The starting design was a 78-residue minibinder modelled against a transcobalamin-like C-terminal domain-containing protein from Lactobacillaceae.

Target sequence, possibly a single domain of the protein: MLKRKTLPVLLMSVFLLTGCSTQANSDHKSAKPSSVTVTYRLKNGHKTLGTKKVHVKKGAKVITGLRKAWPVKVKKGIVTAIDGRQQNEKQNKYWMYTVNGKSAKKGVEQQKVSDQGHVVFTLQKTQQ

Starting binder sequence: SPEAEQDLKDQLKFIEGLEEVKLKPAEKRLAKAIAKGGSKKNIKKIKKIIRDIISNKRKHERLYIEFAQEAAEKAAQQ

The binder met the target mainly through helix 1. Its F14, L18 and V21 gathered around I78 on a target strand, while its K22 lay against target Y94. Binder D7, K13 and E16 formed salt bridges with target K61, E109 and K76, respectively, and binder R29 reached the loop carrying target E89. From helix 2, I49 and F67 rested on the target loop residues N92 and K106.

Each round applied one or two substitutions to the best design so far, termed the parent. All structures and binding effects were computed and would require experimental confirmation.

## Round 1: E3->Q

The E3->Q substitution was predicted to do essentially nothing to binding. Near the start of helix 1, E3 had no stable contact with the target, and glutamine only grazed target K61. A contact between binder D52 and target Q128 appeared without evident benefit, and the starting design remained the parent.

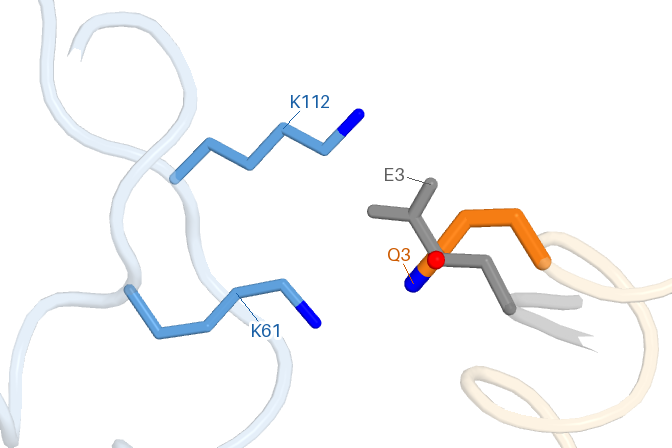
E3->Q with target K61 and K112, showing the old side chain in gray, the new one in orange and target residues in blue. These views use one predicted model apiece and draw its polar contacts as dashes; the text follows the consensus of the predictions, so the two can differ.

## Round 2: I49->L

Against the parent, the I49->L variant tied on predicted affinity and was not kept. Isoleucine on helix 2 had rested against target N92, whereas leucine brushed N92, Y94 and T126, and binder E3 gained a salt bridge to target K112. The position appeared to accept either branching pattern of a similarly sized aliphatic side chain.

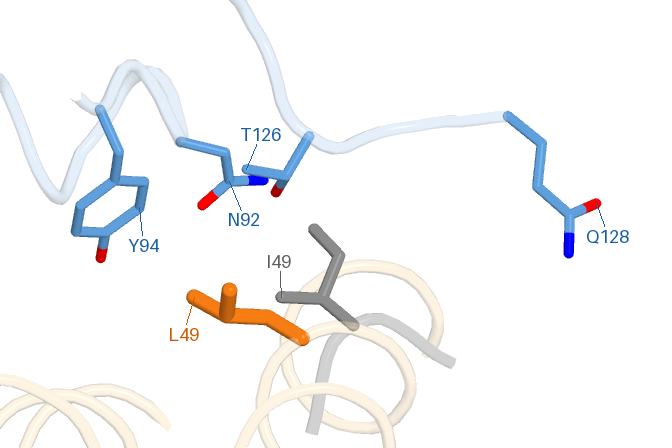
I49->L with target N92, Y94, T126 and Q128.

## Round 3: D10->Y

Introducing D10->Y left modelled binding about as it was. On helix 1, the aspartate had sat close to the like charge of target E109, and tyrosine lay against that residue instead. Removing the charge brought no clear gain, suggesting that repulsion cost little in this pose. The parent was retained.

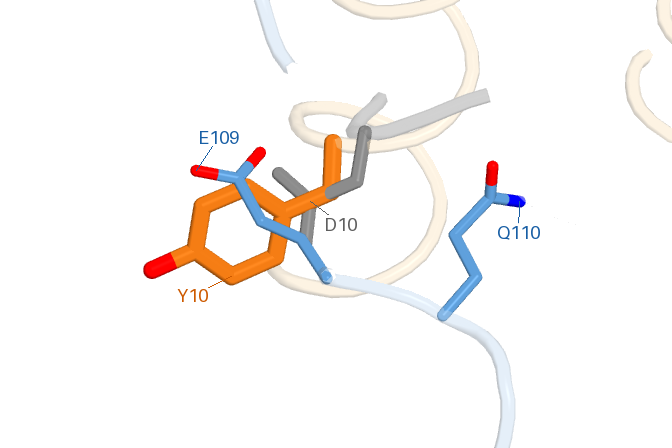
D10->Y with target E109 and Q110.

## Round 4: R29->L

When introduced into helix 1, R29->L had no appreciable effect on predicted binding and was not adopted. Arginine had hydrogen-bonded to the backbone of target E89 and leaned on K90. Leucine, whose side chain cannot donate a hydrogen bond, kept only the K90 contact. The binder also shifted on the target, which may have offset the loss.

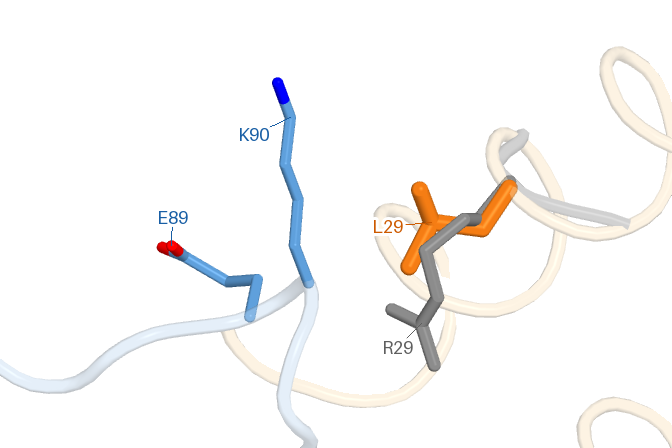
R29->L with target E89 and K90, the old binder superposed on the new pose.

## Round 5: D7->T + V21->Y

The computed interaction between the target and the D7->T + V21->Y variant suffered, and the pair was discarded. In the parent's helix 1, D7 paired with target K61, and V21 fitted against target K75 and I78. The variant could not be placed reliably. Losing the salt bridge or crowding the strand surface with a large ring could have been responsible, but the two effects were not separated.

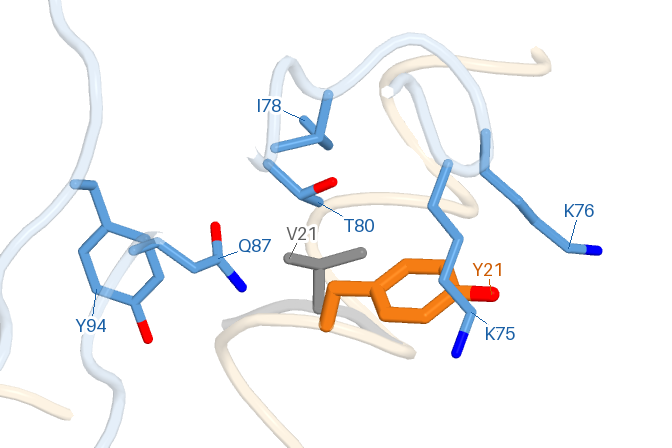
V21->Y with target K75, K76, I78, T80, Q87 and Y94, the variant superposed on the earlier pose.

## Round 6: D10->P

The D10->P substitution was predicted to destabilize binding and was dropped. The aspartate had neighboured target E109, but no dependable pose emerged with proline. Since tyrosine had been tolerated in the same parent, the likelier cause was distortion of helix 1, as proline lacks the amide hydrogen needed for helical hydrogen bonding.

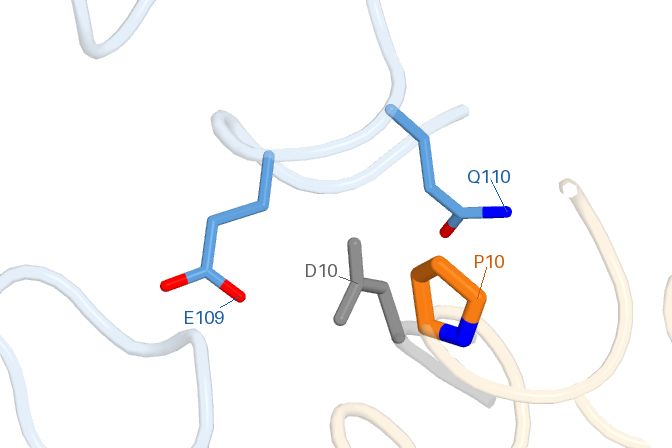
D10->P with target E109 and Q110.

## Round 7: L18->I + E19->K

The L18->I + E19->K pair greatly enhanced predicted binding, and this variant became the parent. Contacts at these helix 1 positions did not explain the gain: isoleucine touched target I78 more lightly than leucine had, and neither residue at position 19 engaged the target consistently.

Elsewhere, binder R29 added packing and a salt bridge with target E89, and binder E3 paired with target K112, while binder K13 and E16 released target K76. A resettled helix, or the charge reversal acting at a distance, may have helped, but neither substitution could be credited alone.

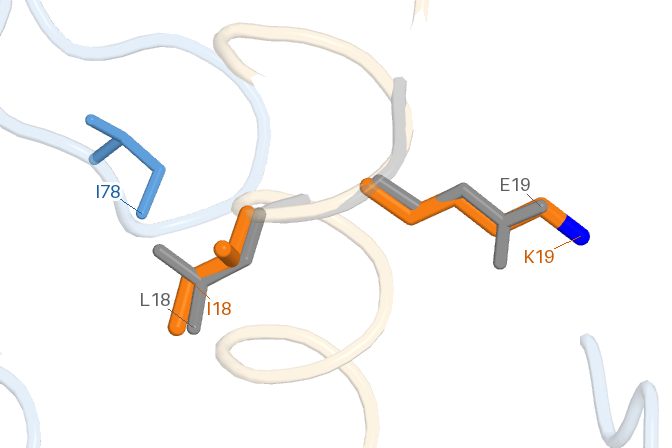
L18->I + E19->K with target I78, the old binder superposed on the new pose.

## Round 8: P25->R

Against the new parent, the P25->R variant lost heavily on predicted affinity and was rejected. Proline had only skimmed target E89, and the variant had no well-defined placement. So slight a contact hardly accounted for the loss. Proline may have shaped helix 1 usefully, or the long, charged arginine may have fitted poorly.

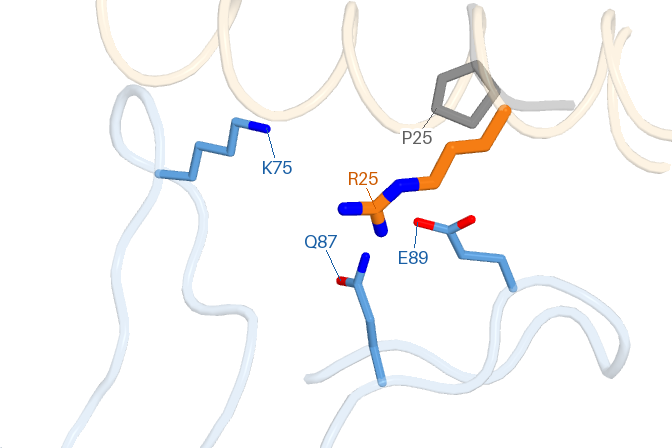
P25->R with target K75, Q87 and E89, the variant superposed on the earlier pose.

## Round 9: L63->Y

Introducing L63->Y raised modelled binding, and the substitution was carried forward. Both side chains reached from helix 2 to target K105, but with tyrosine present, binder H60 also met that lysine. An aromatic ring offers a broad face to lysine's aliphatic stem and can attract its charge, which plausibly explained the advantage.

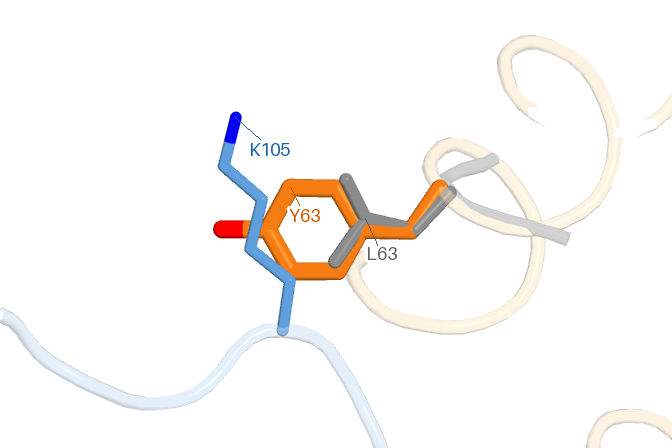
L63->Y with target K105.

## Round 10: I53->T

When introduced into helix 2, I53->T impaired predicted binding, so isoleucine was kept. Its light contact with target Y94 disappeared with the smaller, more polar threonine. Binder Q11 also lost its hydrogen bond to the target K105 backbone, R29 its salt bridge to target E89, and D52 its contact with target T126. Hydrophobic bulk here may therefore have helped to seat both helices.

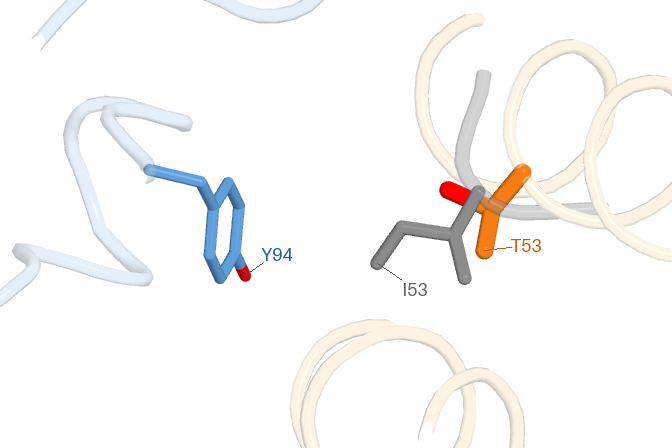
I53->T with target Y94.

## Round 11: Q11->M

The computed interaction with the target benefited from Q11->M, and the variant became the parent. On helix 1, glutamine's hydrogen bond to the target K105 backbone gave way to methionine packing against that residue. Binder D7 and D10 both settled onto target K106, with D7 gaining a salt bridge. These contacts apparently outweighed those lost from helix 2, where D52, H60 and F67 withdrew from target T126, K105 and K106, respectively.

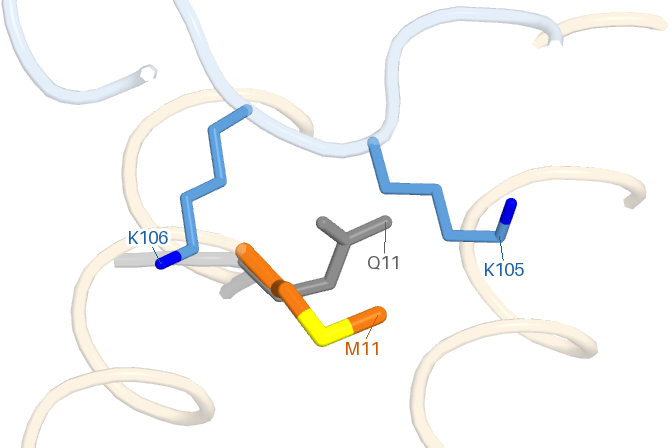
Q11->M with target K105 and K106, the old binder superposed on the new pose.

## Round 12: D10->W + R29->Y

The D10->W + R29->Y pair was predicted to be strongly destabilizing for binding and was discarded. In the parent, D10 lay against target Q110 and formed a salt bridge with K106, while R29 held target E89 by both backbone and side chain. The variant yielded no trustworthy pose. Removing two charge pairs along helix 1 was a plausible cause, although the share of each substitution was unresolved.

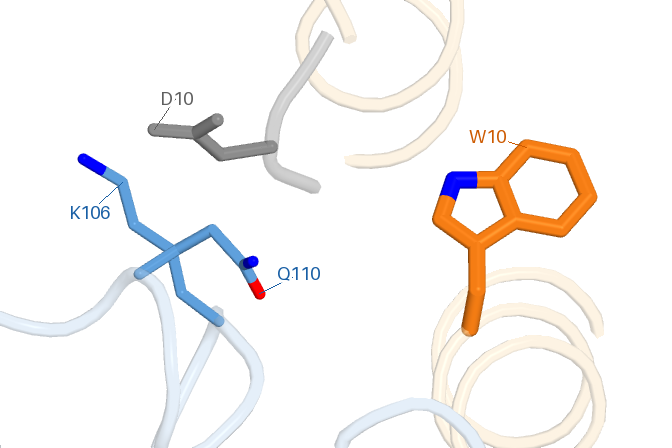
D10->W with target K106 and Q110, the variant superposed on the earlier pose.

## Round 13: D10->Q

On its own, D10->Q sharply reduced predicted binding, and the parent stood. Glutamine kept the contact with target Q110 but lost both packing and charge pairing with K106. Binder D7 also ceased to pack against K106, and binder F14 left target K105 and K106. Neutral tyrosine had been tolerated in round 3, when position 10 faced target E109, so the negative charge seemed to matter only once it had a lysine partner.

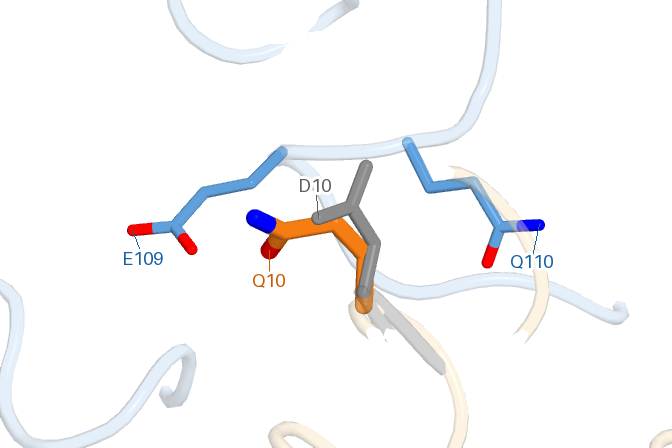
D10->Q with target E109 and Q110, the old binder superposed on the new pose.

## Round 14: F14->Y

The F14->Y variant tied with the parent on predicted affinity and was not adopted. From helix 1, either ring spanned target I78, K105, K106 and G107. The shared aromatic surface presumably did the work, with the hydroxyl accommodated but adding little.

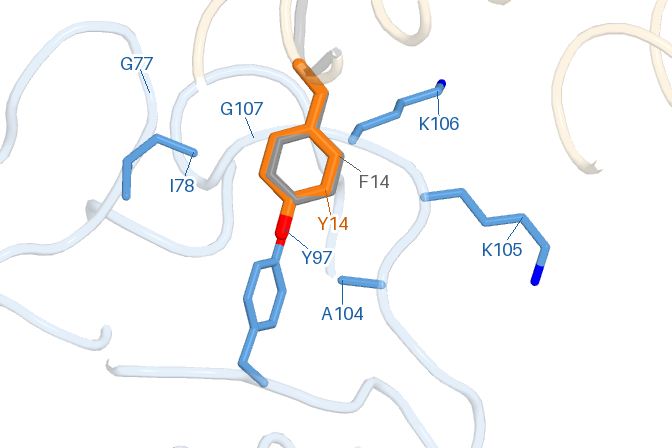
F14->Y with target G77, I78, Y97, A104, K105, K106 and G107.

## Round 15: K22->M + K47->E

Introducing K22->M + K47->E left modelled binding essentially unchanged, and neither substitution was kept. On helix 1, methionine lay against target Y94 as lysine had, suggesting that this contact relied on a long aliphatic chain more than on charge. Position 47 on helix 2 made no lasting target contact in either form. A new hydrogen bond from binder S55 to target Q127 brought no evident advantage.

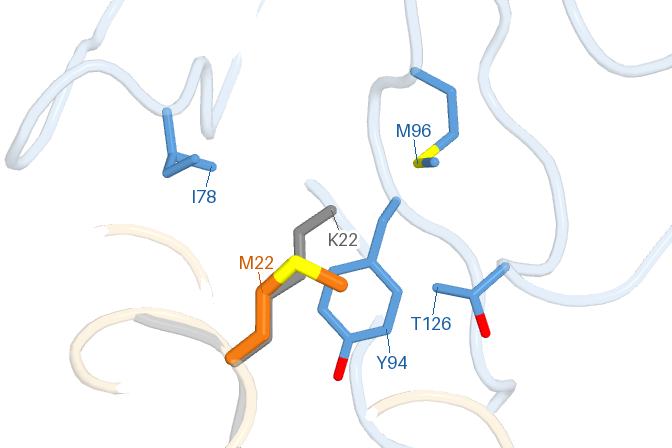
K22->M with target I78, Y94, M96 and T126.

## Round 16: F14->I + I53->M

When introduced together, F14->I + I53->M impaired predicted binding, and the parent was retained. Isoleucine at position 14 kept target K106 and G107 but no longer reached I78 or K105, while methionine at position 53 preserved the contact with target Y94. Binder M11 and K13 gained contacts with target K106 and Q110, respectively, but binder D52 lost its hydrogen bond to target N92. Loss of the ring offered the readiest explanation, though neither substitution was tested alone.

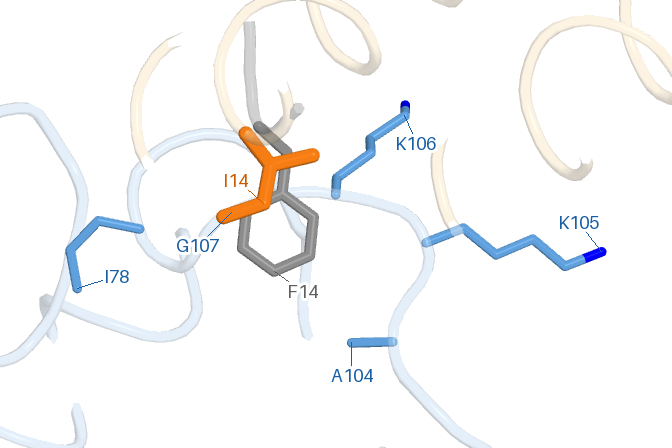
F14->I with target I78, A104, K105, K106 and G107.

## The resulting design and the target's preferences

The best design arose in round 11 and carried Q11->M + L18->I + E19->K + L63->Y. It was predicted to bind far better than the starting design, with a confidently modelled interface.

Final binder sequence: SPEAEQDLKDMLKFIEGIKEVKLKPAEKRLAKAIAKGGSKKNIKKIKKIIRDIISNKRKHERYYIEFAQEAAEKAAQQ

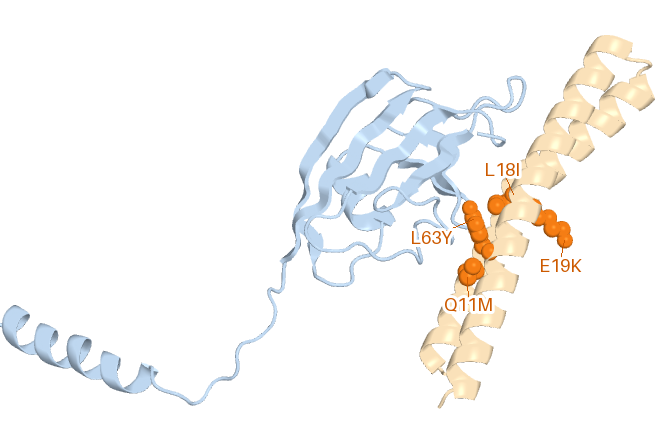
The final complex, with the target in pale blue, the binder in pale orange and side chains that differ from the start as orange spheres.

The predictions favoured a binder that surrounded target K105 and K106 with both nonpolar surface and negative charge. Binder M11 and Y63 lay against K105, the acidic D7 and D10 paired with K106, and an aromatic ring at position 14, either phenylalanine or tyrosine, linked this loop to target I78. Along the target strands, binder V21 met K75 and I78, while a long side chain at position 22 and a hydrophobic one at position 53 covered Y94. Binder R29 paired with target E89, although it had been replaceable in the starting design, and binder I49 and D52 engaged target N92.

The predictions argued against proline at binder position 10, removal of that position's charge once it faced target K106, arginine in place of P25, and threonine at position 53. Tyrosine at position 21 or 29 and isoleucine at position 14 were also suspect, but the evidence against them came only from paired substitutions.